# Fitting an antibody to a patchwork of charges on macrophage migration inhibitory factor

Acidic and basic side chains sit side by side on this face of macrophage migration inhibitory factor from pig (Sus scrofa), with nonpolar patches among them. A binder that offers a charge to one residue risks repelling its neighbor, while an oily side chain risks cutting a charged group off from water. Here an antibody Fv takes on that problem, one mutant at a time. Every structure and outcome is a prediction, and none rests on a binding measurement.

Target: MPMFVVNTNVPRASVPDGFLSELTQQLVQAMGKPAQYIAVHVVPDQLMAFGGSSEPCALCSLHSIGKIGGAQNRSYSKLLCGLLAERLRISPDRIYINYYDMNAANVGWNGSTFA

Starting antibody: VH: EVKLHQSGAELVNPGASVKISCKAPGYDPTMPFTEWVKQRPGHGLEWIGEIDPVWGTTNYNEKFKDKATFTADTSSNTAYMQLSSLTSDDSAVYYCAKQRFGYWGQGTTVTVSS VL: DIELTQSPSSMYASLGERVTITCKASQDIRRWLNWFQQKPGKSPKTLIYHARLLMDGVPSRFSGSGSGQDYSLIISSLEFEDMGIYYCLQSYKSPSTFGGGTKLELK

Structure prediction before any mutation:
């Protein structure tokens, strides 16, 4: 059930074709979760500031049932900040990623929960 | 730390071609492009272009578009630059770089004989 | 093409001195600027990426600052090993371009 959301002020035209597929594939490898259960959402063109500046930035969340923890999150931060820097040209020091370890009872899918 | 290994020095005749390799330890999706740079005394450093073999993207500096051709072998994590129709102006040290010039290869000296 | 103008083109400085090298871009490059050092006969070594971020293994006496069009490399206390030529480069827009270099020599 990984859900990765990127909110950014980067224009839609600057998001390369294939970026969603790349994020999905990299999350499969980093988290060991099947691609069919991974959702990625890139939200461009947003009114945002980071440190009082409107330069490119991103506010992100990664929700997962398990696979969230100190060492794992440091590894995810390196990967995801690197991809956002390379593909969207967002400086890594202008990216926040919140990590959420979800209880399976609090995640709905296919008319039920994962509990 | 990324270690880039380039092929050795080349001494070539005018009009010939040369192919320089740049081997990386592995593919890193956060550093997909291999950059190529020319350095000559009195001419500074010049960006030749770049290749991302996984996305199939090449970008050439217009100045070098008819001089350089980029290829790559993803199975060996090796990028290549071919320089064609060599003249004395092509005598230089050529570098590869990764992570948008965060890491540099050791350089390959090309000398075009007169 | 984005031009990068480095100042000074060369300088002499004493050990322990604070050294500042500047790089001015012809347009806003949004901190996509690297600083690298090159010693004679050696390959480039990047010190600073994205204007302000230190590469792993680079001494903390090196720092970068700036935004927009105006950037600086600062060596807080010059050491003997810091001699060489310093370059800025931008990777904001194609073609990537380089400054002309600053040769740093000891007095």
């Amino acid at each position: 059930m990984p859900m990765f959301v990127v909110n950014t002020n980067v224009p839609r035209a600057s998001v390369p074709d294939g970026f969603l597929s790349e994020l999905t594939q990299q999350l499969v490898q980093a988290m060991g979760k099947p691609a069919q259960y991974i959702a990625v959402h890139v939200v461009p063109d947003q009114l945002m500031a980071f440190g009082g500046s409107s330069e490119p930035c991103a506010l992100c969340s990664l929700h997962s049932i398990g696979k969230i923890g100190g060492a794992q999150n440091r590894s995810y931060s390196k990967l995801l900040c690197g991809l956002l820097a390379e593909r969207l040209r967002i400086s890594p020091d202008r990216i926040y990623i919140n990590y959420y370890d979800m209880n399976a009872a609090n995640v709905g899918w296919n008319g039920s929960t994962f509990a | 730390e990324v270690k880039l290994h380039q092929s050795g020095a080349e001494l070539v005749n005018p009009g010939a071609s040369v192919k320089i390799s740049c081997k990386a330890p592995g593919y890193d999706p956060t550093m997909p492009f291999t950059e190529w740079v020319k350095q000559r005394p009195g001419h500074g450093l010049e960006w030749i272009g770049e290749i991302d073999p996984v996305w199939g993207t090449t970008n050439y500096n217009e100045k070098f578009k008819d001089k350089a051709t980029f290829t790559a072998d993803t199975s060996s994590n090796t990028a290549y630059m071919q320089l064609s129709s060599l003249t004395s102006d092509d005598s230089a040290v050529y570098y590869c770089a990764k992570q948008r010039f965060g890491y540099w290869g050791q350089g390959t000296t090309v000398t075009v004989s007169s | 093409d984005i031009e990068l103008t480095q100042s000074p083109s060369s300088m002499y400085a004493s050990l322990g001195e604070r050294v500042t090298i500047t790089c001015k871009a012809s347009q806003d490059i949004r901190r996509w600027l690297n600083w690298f050092q090159q010693k004679p006969g050696k390959s480039p070594k990047t010190l600073i990426y994205h204007a302000r971020l230190l590469m792993d293994g680079v001494p903390s006496r090196f720092s970068g600052s700036g935004s927009g069009q105006d950037y600086s490399l600062i060596i807080s206390s010059l050491e003997f090993e810091d001699m060489g030529i310093y370059y800025c480069l931008q990777s904001y827009k194609s073609p990537s371009t380089f400054g002309g270099g600053t040769k740093l020599e000891l007095k």

Antibody residues are marked HC (heavy chain) or LC (light chain), and unmarked residues belong to the target. Numbering runs sequentially along each chain rather than following an antibody scheme. Each mutant is built from, and compared with, the best design so far.

## 1. What does glutamine in place of LC Arg31 do?

The modelled interaction stays about the same. In CDR-L1, the arginine forms salt bridges with Glu55 and Asp93 but also lies near the like-charged Arg94. Glutamine has no lasting contact with the target. LC Arg30 now pairs with Glu55 and LC Arg52 with Asp93, which may make up for the loss. The starting design stays.

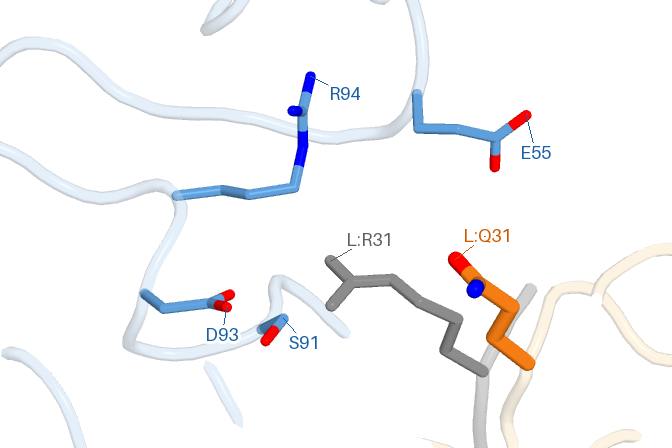
Glutamine in place of LC Arg31 near Glu55, Asp93 and Arg94, with the old side chain gray, the new one orange and target residues blue. These views use one predicted model apiece and draw its polar contacts as dashes; the text counts only contacts that most of the models share.

## 2. How does phenylalanine in place of HC Arg100 fare?

The modelled interaction gets much weaker. This CDR-H3 arginine makes a salt bridge with Glu86, despite having Arg89 close by. The mutant cannot be placed reliably on the target, so its contacts are unknown, but an uncharged ring plausibly leaves Glu86 without a partner.

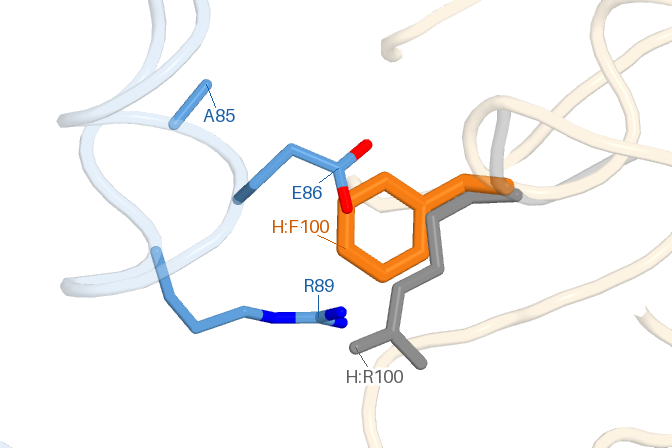
Phenylalanine in place of HC Arg100, with Ala85, Glu86 and Arg89.

## 3. What about methionine in place of HC Arg100, with asparagine in place of LC Tyr92?

Again the modelled interaction is far weaker, and no trustworthy arrangement of the complex emerges. Methionine is long and flexible like arginine but has no charge to offer Glu86. LC Tyr92, in CDR-L3, only grazes Arg89 to begin with, so the lost arginine is the likelier cause, though the pair cannot be separated.

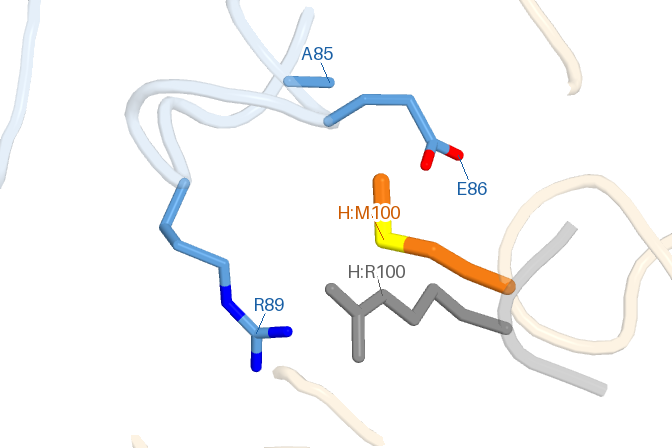
Methionine in place of HC Arg100, beside Ala85, Glu86 and Arg89.

## 4. What happens with glycine in place of HC Pro32?

The modelled interaction weakens sharply. The proline, in CDR-H1, rests against Glu86 and Arg87, both of which make salt bridges with the heavy chain. Glycine removes that surface and frees the backbone. Either could matter, but the mutant's position is too uncertain to say.

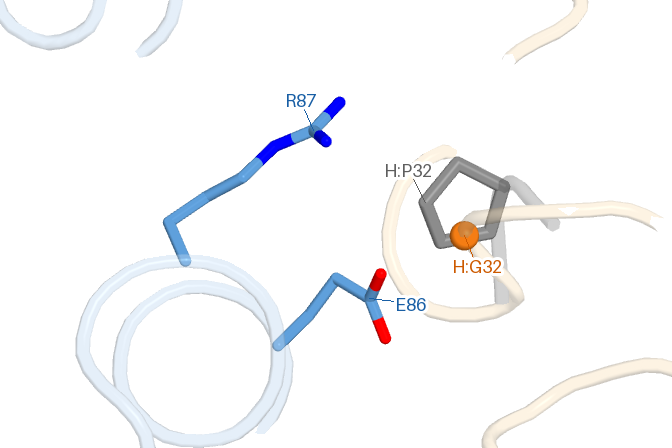
Glycine in place of HC Pro32, next to Glu86 and Arg87.

## 5. And with tyrosine in place of HC Pro32?

This also makes the modelled interaction much weaker, with no dependable pose. Since both a smaller and a larger residue fare badly, the site probably needs proline's compact shape against Glu86 and Arg87, its restraint on the loop, or both.

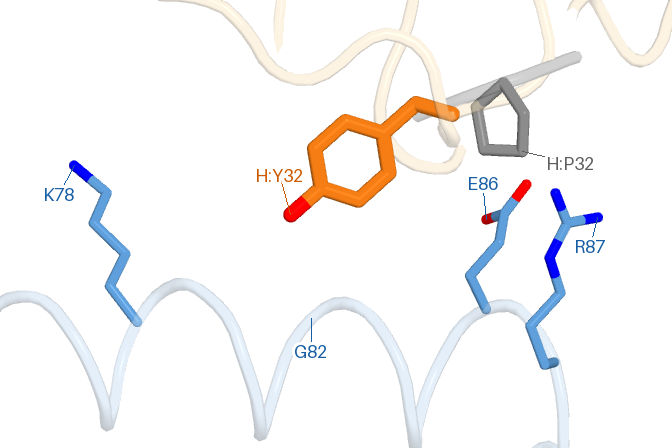
Tyrosine in place of HC Pro32, with Lys78, Gly82, Glu86 and Arg87.

## 6. What comes of alanine in place of LC Ser91?

The strength of the modelled interaction hardly moves. This CDR-L3 serine hydrogen-bonds to Arg89 through both its side chain and its backbone. Alanine keeps the backbone bond, and elsewhere HC Trp55 picks up contact with Asp17. The hydroxyl appears dispensable, but the change brings no advantage and is not kept.

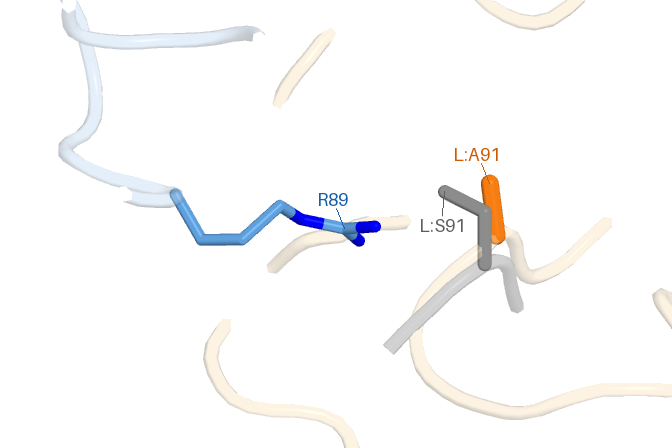
Alanine in place of LC Ser91, beside Arg89.

## 7. How does phenylalanine in place of HC Trp55 fare?

The modelled interaction gets stronger. Both rings lie against Pro16, Gly18, Glu22 and Arg87, so the partners of this CDR-H2 residue do not explain the gain. The differences come elsewhere: HC Pro29 reaches Leu79, and HC Arg100 adds a hydrogen bond to the Glu86 backbone and leans on Arg89. Perhaps the smaller ring lets the heavy chain settle more snugly. This mutant becomes the best design so far.

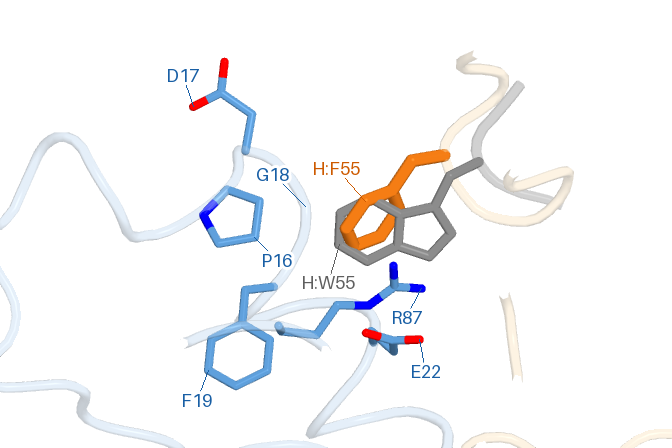
Phenylalanine in place of HC Trp55, among Pro16, Gly18, Glu22 and Arg87.

## 8. What about lysine in place of HC Gln99, with tyrosine in place of LC His50?

Together they strengthen the modelled interaction. In CDR-L2, tyrosine keeps the histidine's contact with the target's Ser91 and adds a hydrogen bond to Glu55. In CDR-H3, lysine merely brushes Glu86, as glutamine does, although its positive charge could suit that acidic neighbor. Neither change is tested alone, so the credit stays with the pair, and both are carried forward.

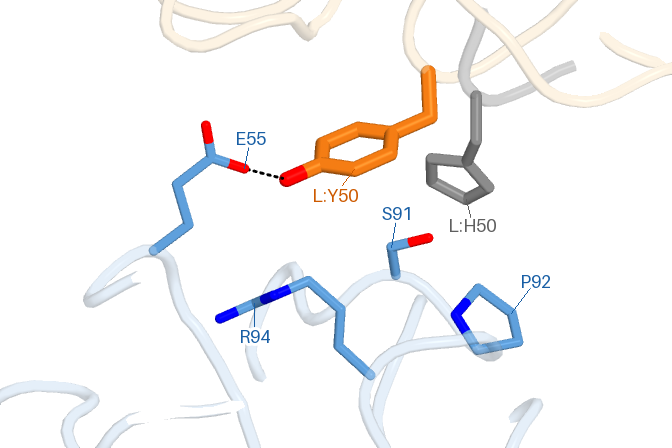
Tyrosine in place of LC His50, with the target's Glu55, Ser91, Pro92 and Arg94.

## 9. What follows from aspartate in place of HC Tyr27, with tryptophan in place of LC Tyr92?

The modelled interaction is essentially unchanged. HC Tyr27 only skims Gln26, and aspartate makes no persistent contact. Tryptophan engages Arg89 more fully than LC Tyr92 does, lying against it and adding a backbone hydrogen bond. However, HC Arg100 stops leaning on Arg89, and the LC Ser91 side chain loses its bond to it. This looks like an even trade, and neither change is kept.

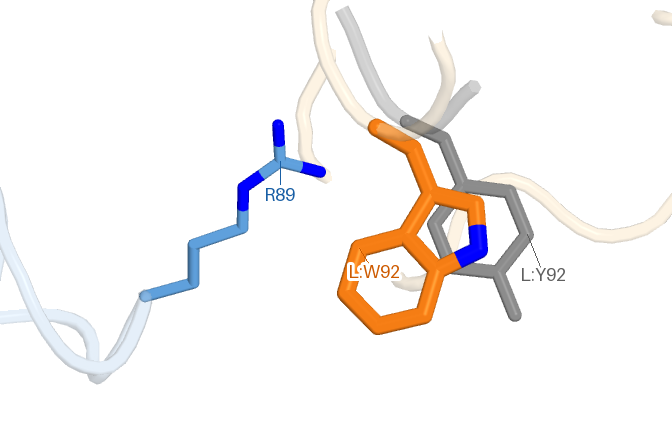
Tryptophan in place of LC Tyr92, next to Arg89.

## 10. What about phenylalanine in place of HC Pro29, with leucine in place of LC Trp32?

The result is a much weaker modelled interaction. Leucine still meets Arg89, as the tryptophan does, but phenylalanine loses the proline's hold on Gln26 and Leu79. HC Thr30 also leaves Leu79 and Gly82, and the salt bridge from HC Arg100 to Glu86 breaks. New contacts from LC Tyr50 to the Ala85 backbone and Ile90 suggest that the whole antibody has shifted. Either change could be responsible.

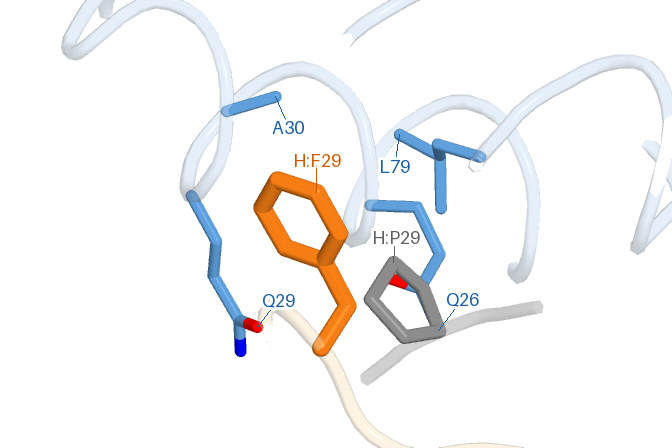
Phenylalanine in place of HC Pro29 near Gln26, Ala30 and Leu79, with the old binder laid onto the new pose.

## 11. How do leucine in place of HC Phe55 and isoleucine in place of LC Tyr50 fare?

They leave the modelled interaction about level. Leucine covers Pro16, Gly18 and Arg87 but gives up Glu22, which HC Val54 now touches. Isoleucine stays against the target's Ser91 but cannot hydrogen-bond to Glu55, and LC Leu53 loses contact with Asp93. Nonpolar bulk may supply much of what these positions need, even without a ring. The best design so far keeps both aromatics.

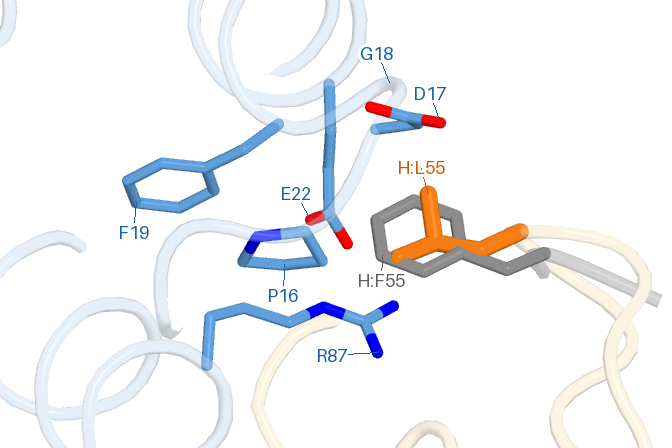
Leucine in place of HC Phe55, among Pro16, Gly18, Glu22 and Arg87.

## 12. What happens with tyrosine in place of HC Phe55 and leucine in place of HC Arg100?

The modelled interaction becomes far weaker. Tyrosine loses Gly18, but keeps the ring's other partners and adds a hydrogen bond to Glu22. Leucine makes only glancing contact with Glu86 and Arg89, forfeiting the arginine's salt bridge and its bond to the Glu86 backbone. Earlier mutants point to that loss as the likely cause, so the tyrosine's own effect remains open.

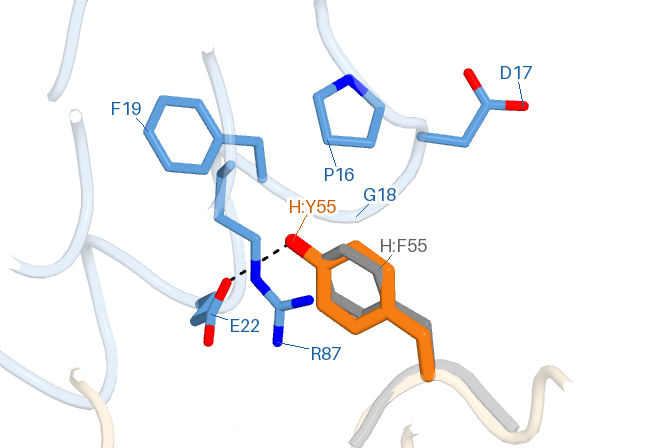
Tyrosine in place of HC Phe55, with Pro16, Gly18, Glu22 and Arg87.

## 13. What about phenylalanine in place of HC Pro29, with asparagine in place of HC Arg100?

This pair greatly weakens the modelled interaction and leaves the antibody's placement unresolved. It removes both the proline that sits on Gln26 and Leu79 and the arginine that grips Glu86. Their shares of the loss cannot be read from this mutant.

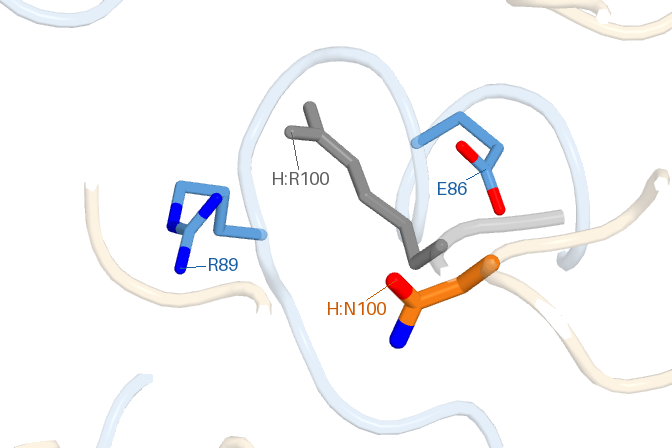
Asparagine in place of HC Arg100, near Glu86 and Arg89.

## 14. What comes of leucine in place of HC Pro32, with tyrosine in place of HC Phe33?

A far weaker modelled interaction results. Tyrosine presses against Glu86, where the phenylalanine is only marginally involved, but leucine fails to keep the proline's contacts with Glu86 and Arg87. HC Thr30 slides from Leu79 to Leu83, and HC Phe55 loses Glu22. The rearrangement fits the idea that proline shapes this loop, although the tyrosine may contribute.

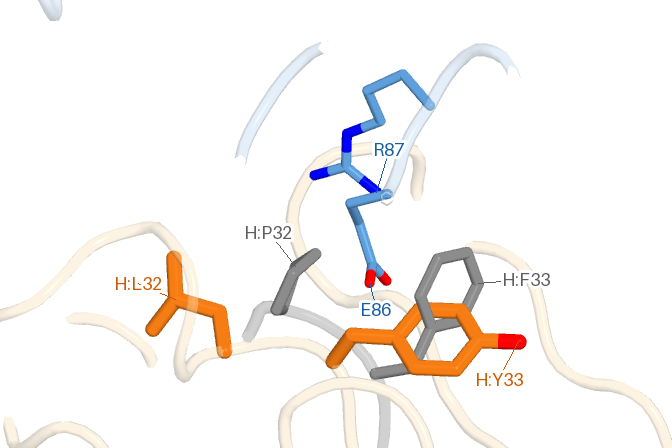
Leucine in place of HC Pro32 and tyrosine in place of HC Phe33, beside Glu86 and Arg87.

## 15. What does arginine in place of HC Asp52 do?

It makes the modelled interaction much weaker. This CDR-H2 aspartate forms a salt bridge with Arg87, and the change puts a longer, positive side chain in front of that positive residue. Repulsion and crowding are both plausible, though there is no reliable structure of the complex to check them against.

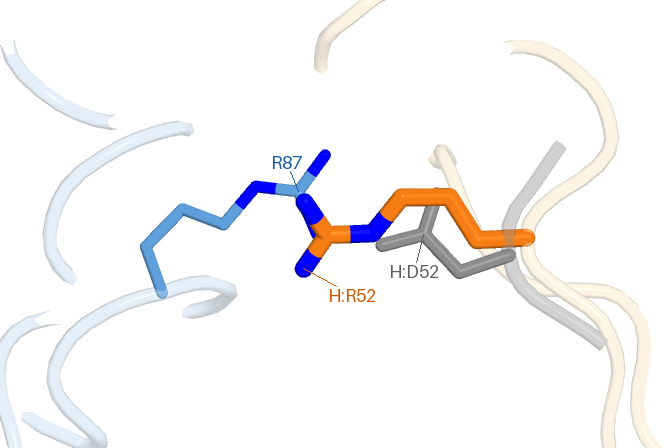
Arginine in place of HC Asp52 near Arg87, with the mutant laid onto the earlier design's pose.

## 16. How does asparagine in place of HC Arg100 fare alone?

The modelled interaction is again far weaker, with no convincing fit to the target. This change alone could therefore account for mutant 13. Asparagine can donate hydrogen bonds, but it is short and neutral. Together with the phenylalanine, methionine and leucine mutants, it suggests that Glu86 needs a positive charge on a long side chain.

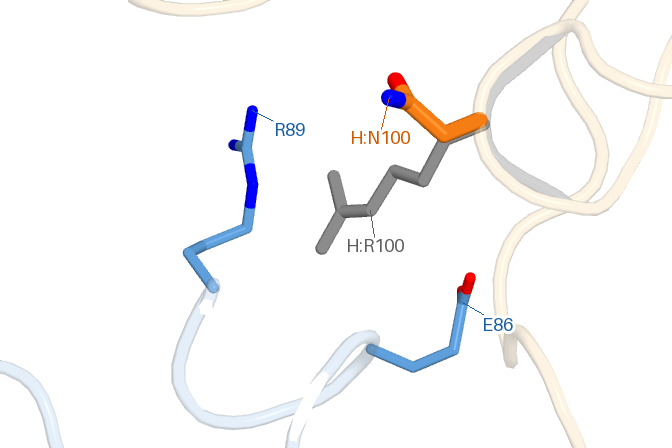
Asparagine in place of HC Arg100 near Glu86 and Arg89, with the mutant laid onto the earlier design's pose.

## 17. What happens with histidine in place of HC Thr30?

The modelled interaction weakens a great deal. Histidine keeps the threonine's contacts with Leu79 and Gly82, reaches Lys78, and hydrogen-bonds to the backbone of Lys78 and Leu79. The only bond lost is from the LC Ser91 side chain to Arg89, which seemed dispensable earlier. These contacts do not explain the drop, though a bulky polar ring may sit poorly so close to the helix.

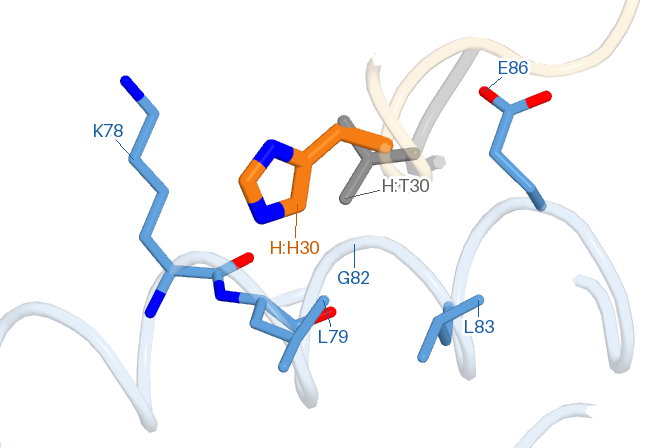
Histidine in place of HC Thr30, with Lys78, Leu79, Gly82 and Leu83.

## 18. What does tyrosine in place of LC Arg31 do?

Here the modelled interaction gets stronger. The arginine's salt bridge to Glu55 gives way to a ring lying against that residue, while LC Arg30 takes over the charge pairing. Glutamine prompted the same handover in the starting design, but made no lasting contact itself and gave no gain. The ring's added surface is thus a likely source of the improvement, and the change is kept.

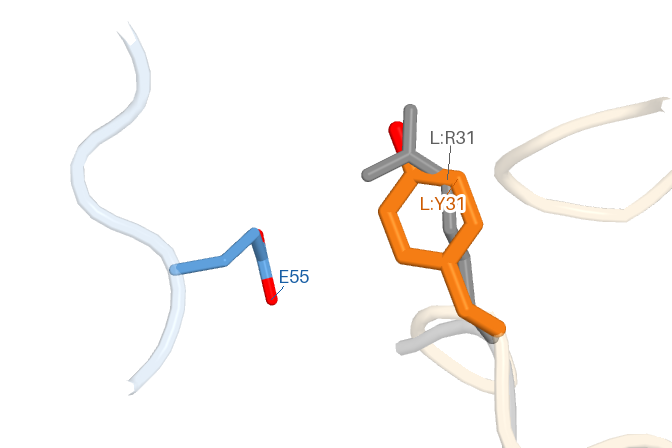
Tyrosine in place of LC Arg31, beside Glu55.

## The best design, and what this target wants

Mutant 18 is the best overall. It carries phenylalanine in place of HC Trp55, lysine in place of HC Gln99, tyrosine in place of LC His50 and tyrosine in place of LC Arg31. Its modelled interaction is far stronger than that of the starting design, though confidence in the predicted interface is only moderate.

Final antibody: VH: EVKLHQSGAELVNPGASVKISCKAPGYDPTMPFTEWVKQRPGHGLEWIGEIDPVFGTTNYNEKFKDKATFTADTSSNTAYMQLSSLTSDDSAVYYCAKKRFGYWGQGTTVTVSS VL: DIELTQSPSSMYASLGERVTITCKASQDIRYWLNWFQQKPGKSPKTLIYYARLLMDGVPSRFSGSGSGQDYSLIISSLEFEDMGIYYCLQSYKSPSTFGGGTKLELK

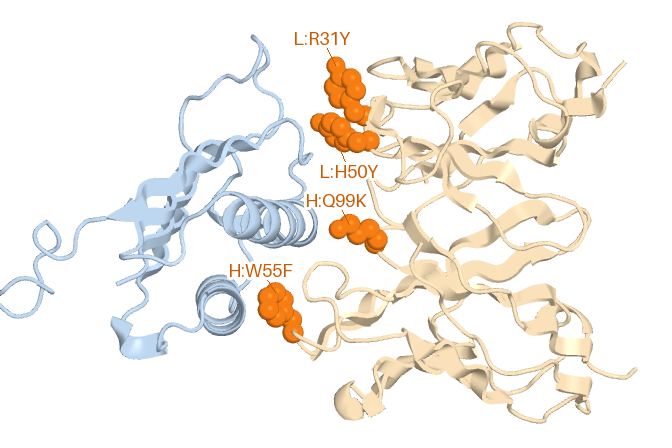
The whole final complex, with the target pale blue, the binder pale orange and the side chains that differ from the start as orange spheres.

Above all, the predictions favor opposite charges for two adjacent target residues: HC Arg100 for Glu86 and HC Asp52 for Arg87. They also favor compact side chains along the helices, with HC Pro32 against that same pair, HC Thr30 on Leu79 and Gly82, and probably HC Pro29 on Gln26 and Leu79. Over Pro16, Gly18, Glu22 and Arg87, a medium-sized nonpolar residue such as HC Phe55 is preferred to tryptophan.

The light chain appears more forgiving. The favored arrangement sets LC Tyr31 against Glu55 and LC Tyr50 against the target's Ser91, while LC Arg30 and LC Arg52 pair with Glu55 and Asp93. Arg89 is held by LC Trp32 and the backbone of LC Ser91.

The predictions argue against neutralizing HC Arg100, reversing the charge of HC Asp52, replacing HC Pro32 or putting a bulky ring in place of HC Thr30. Extra hydrogen bonds are a poor reason to disturb these positions, since a mutant can gain them and still have a much weaker modelled interaction.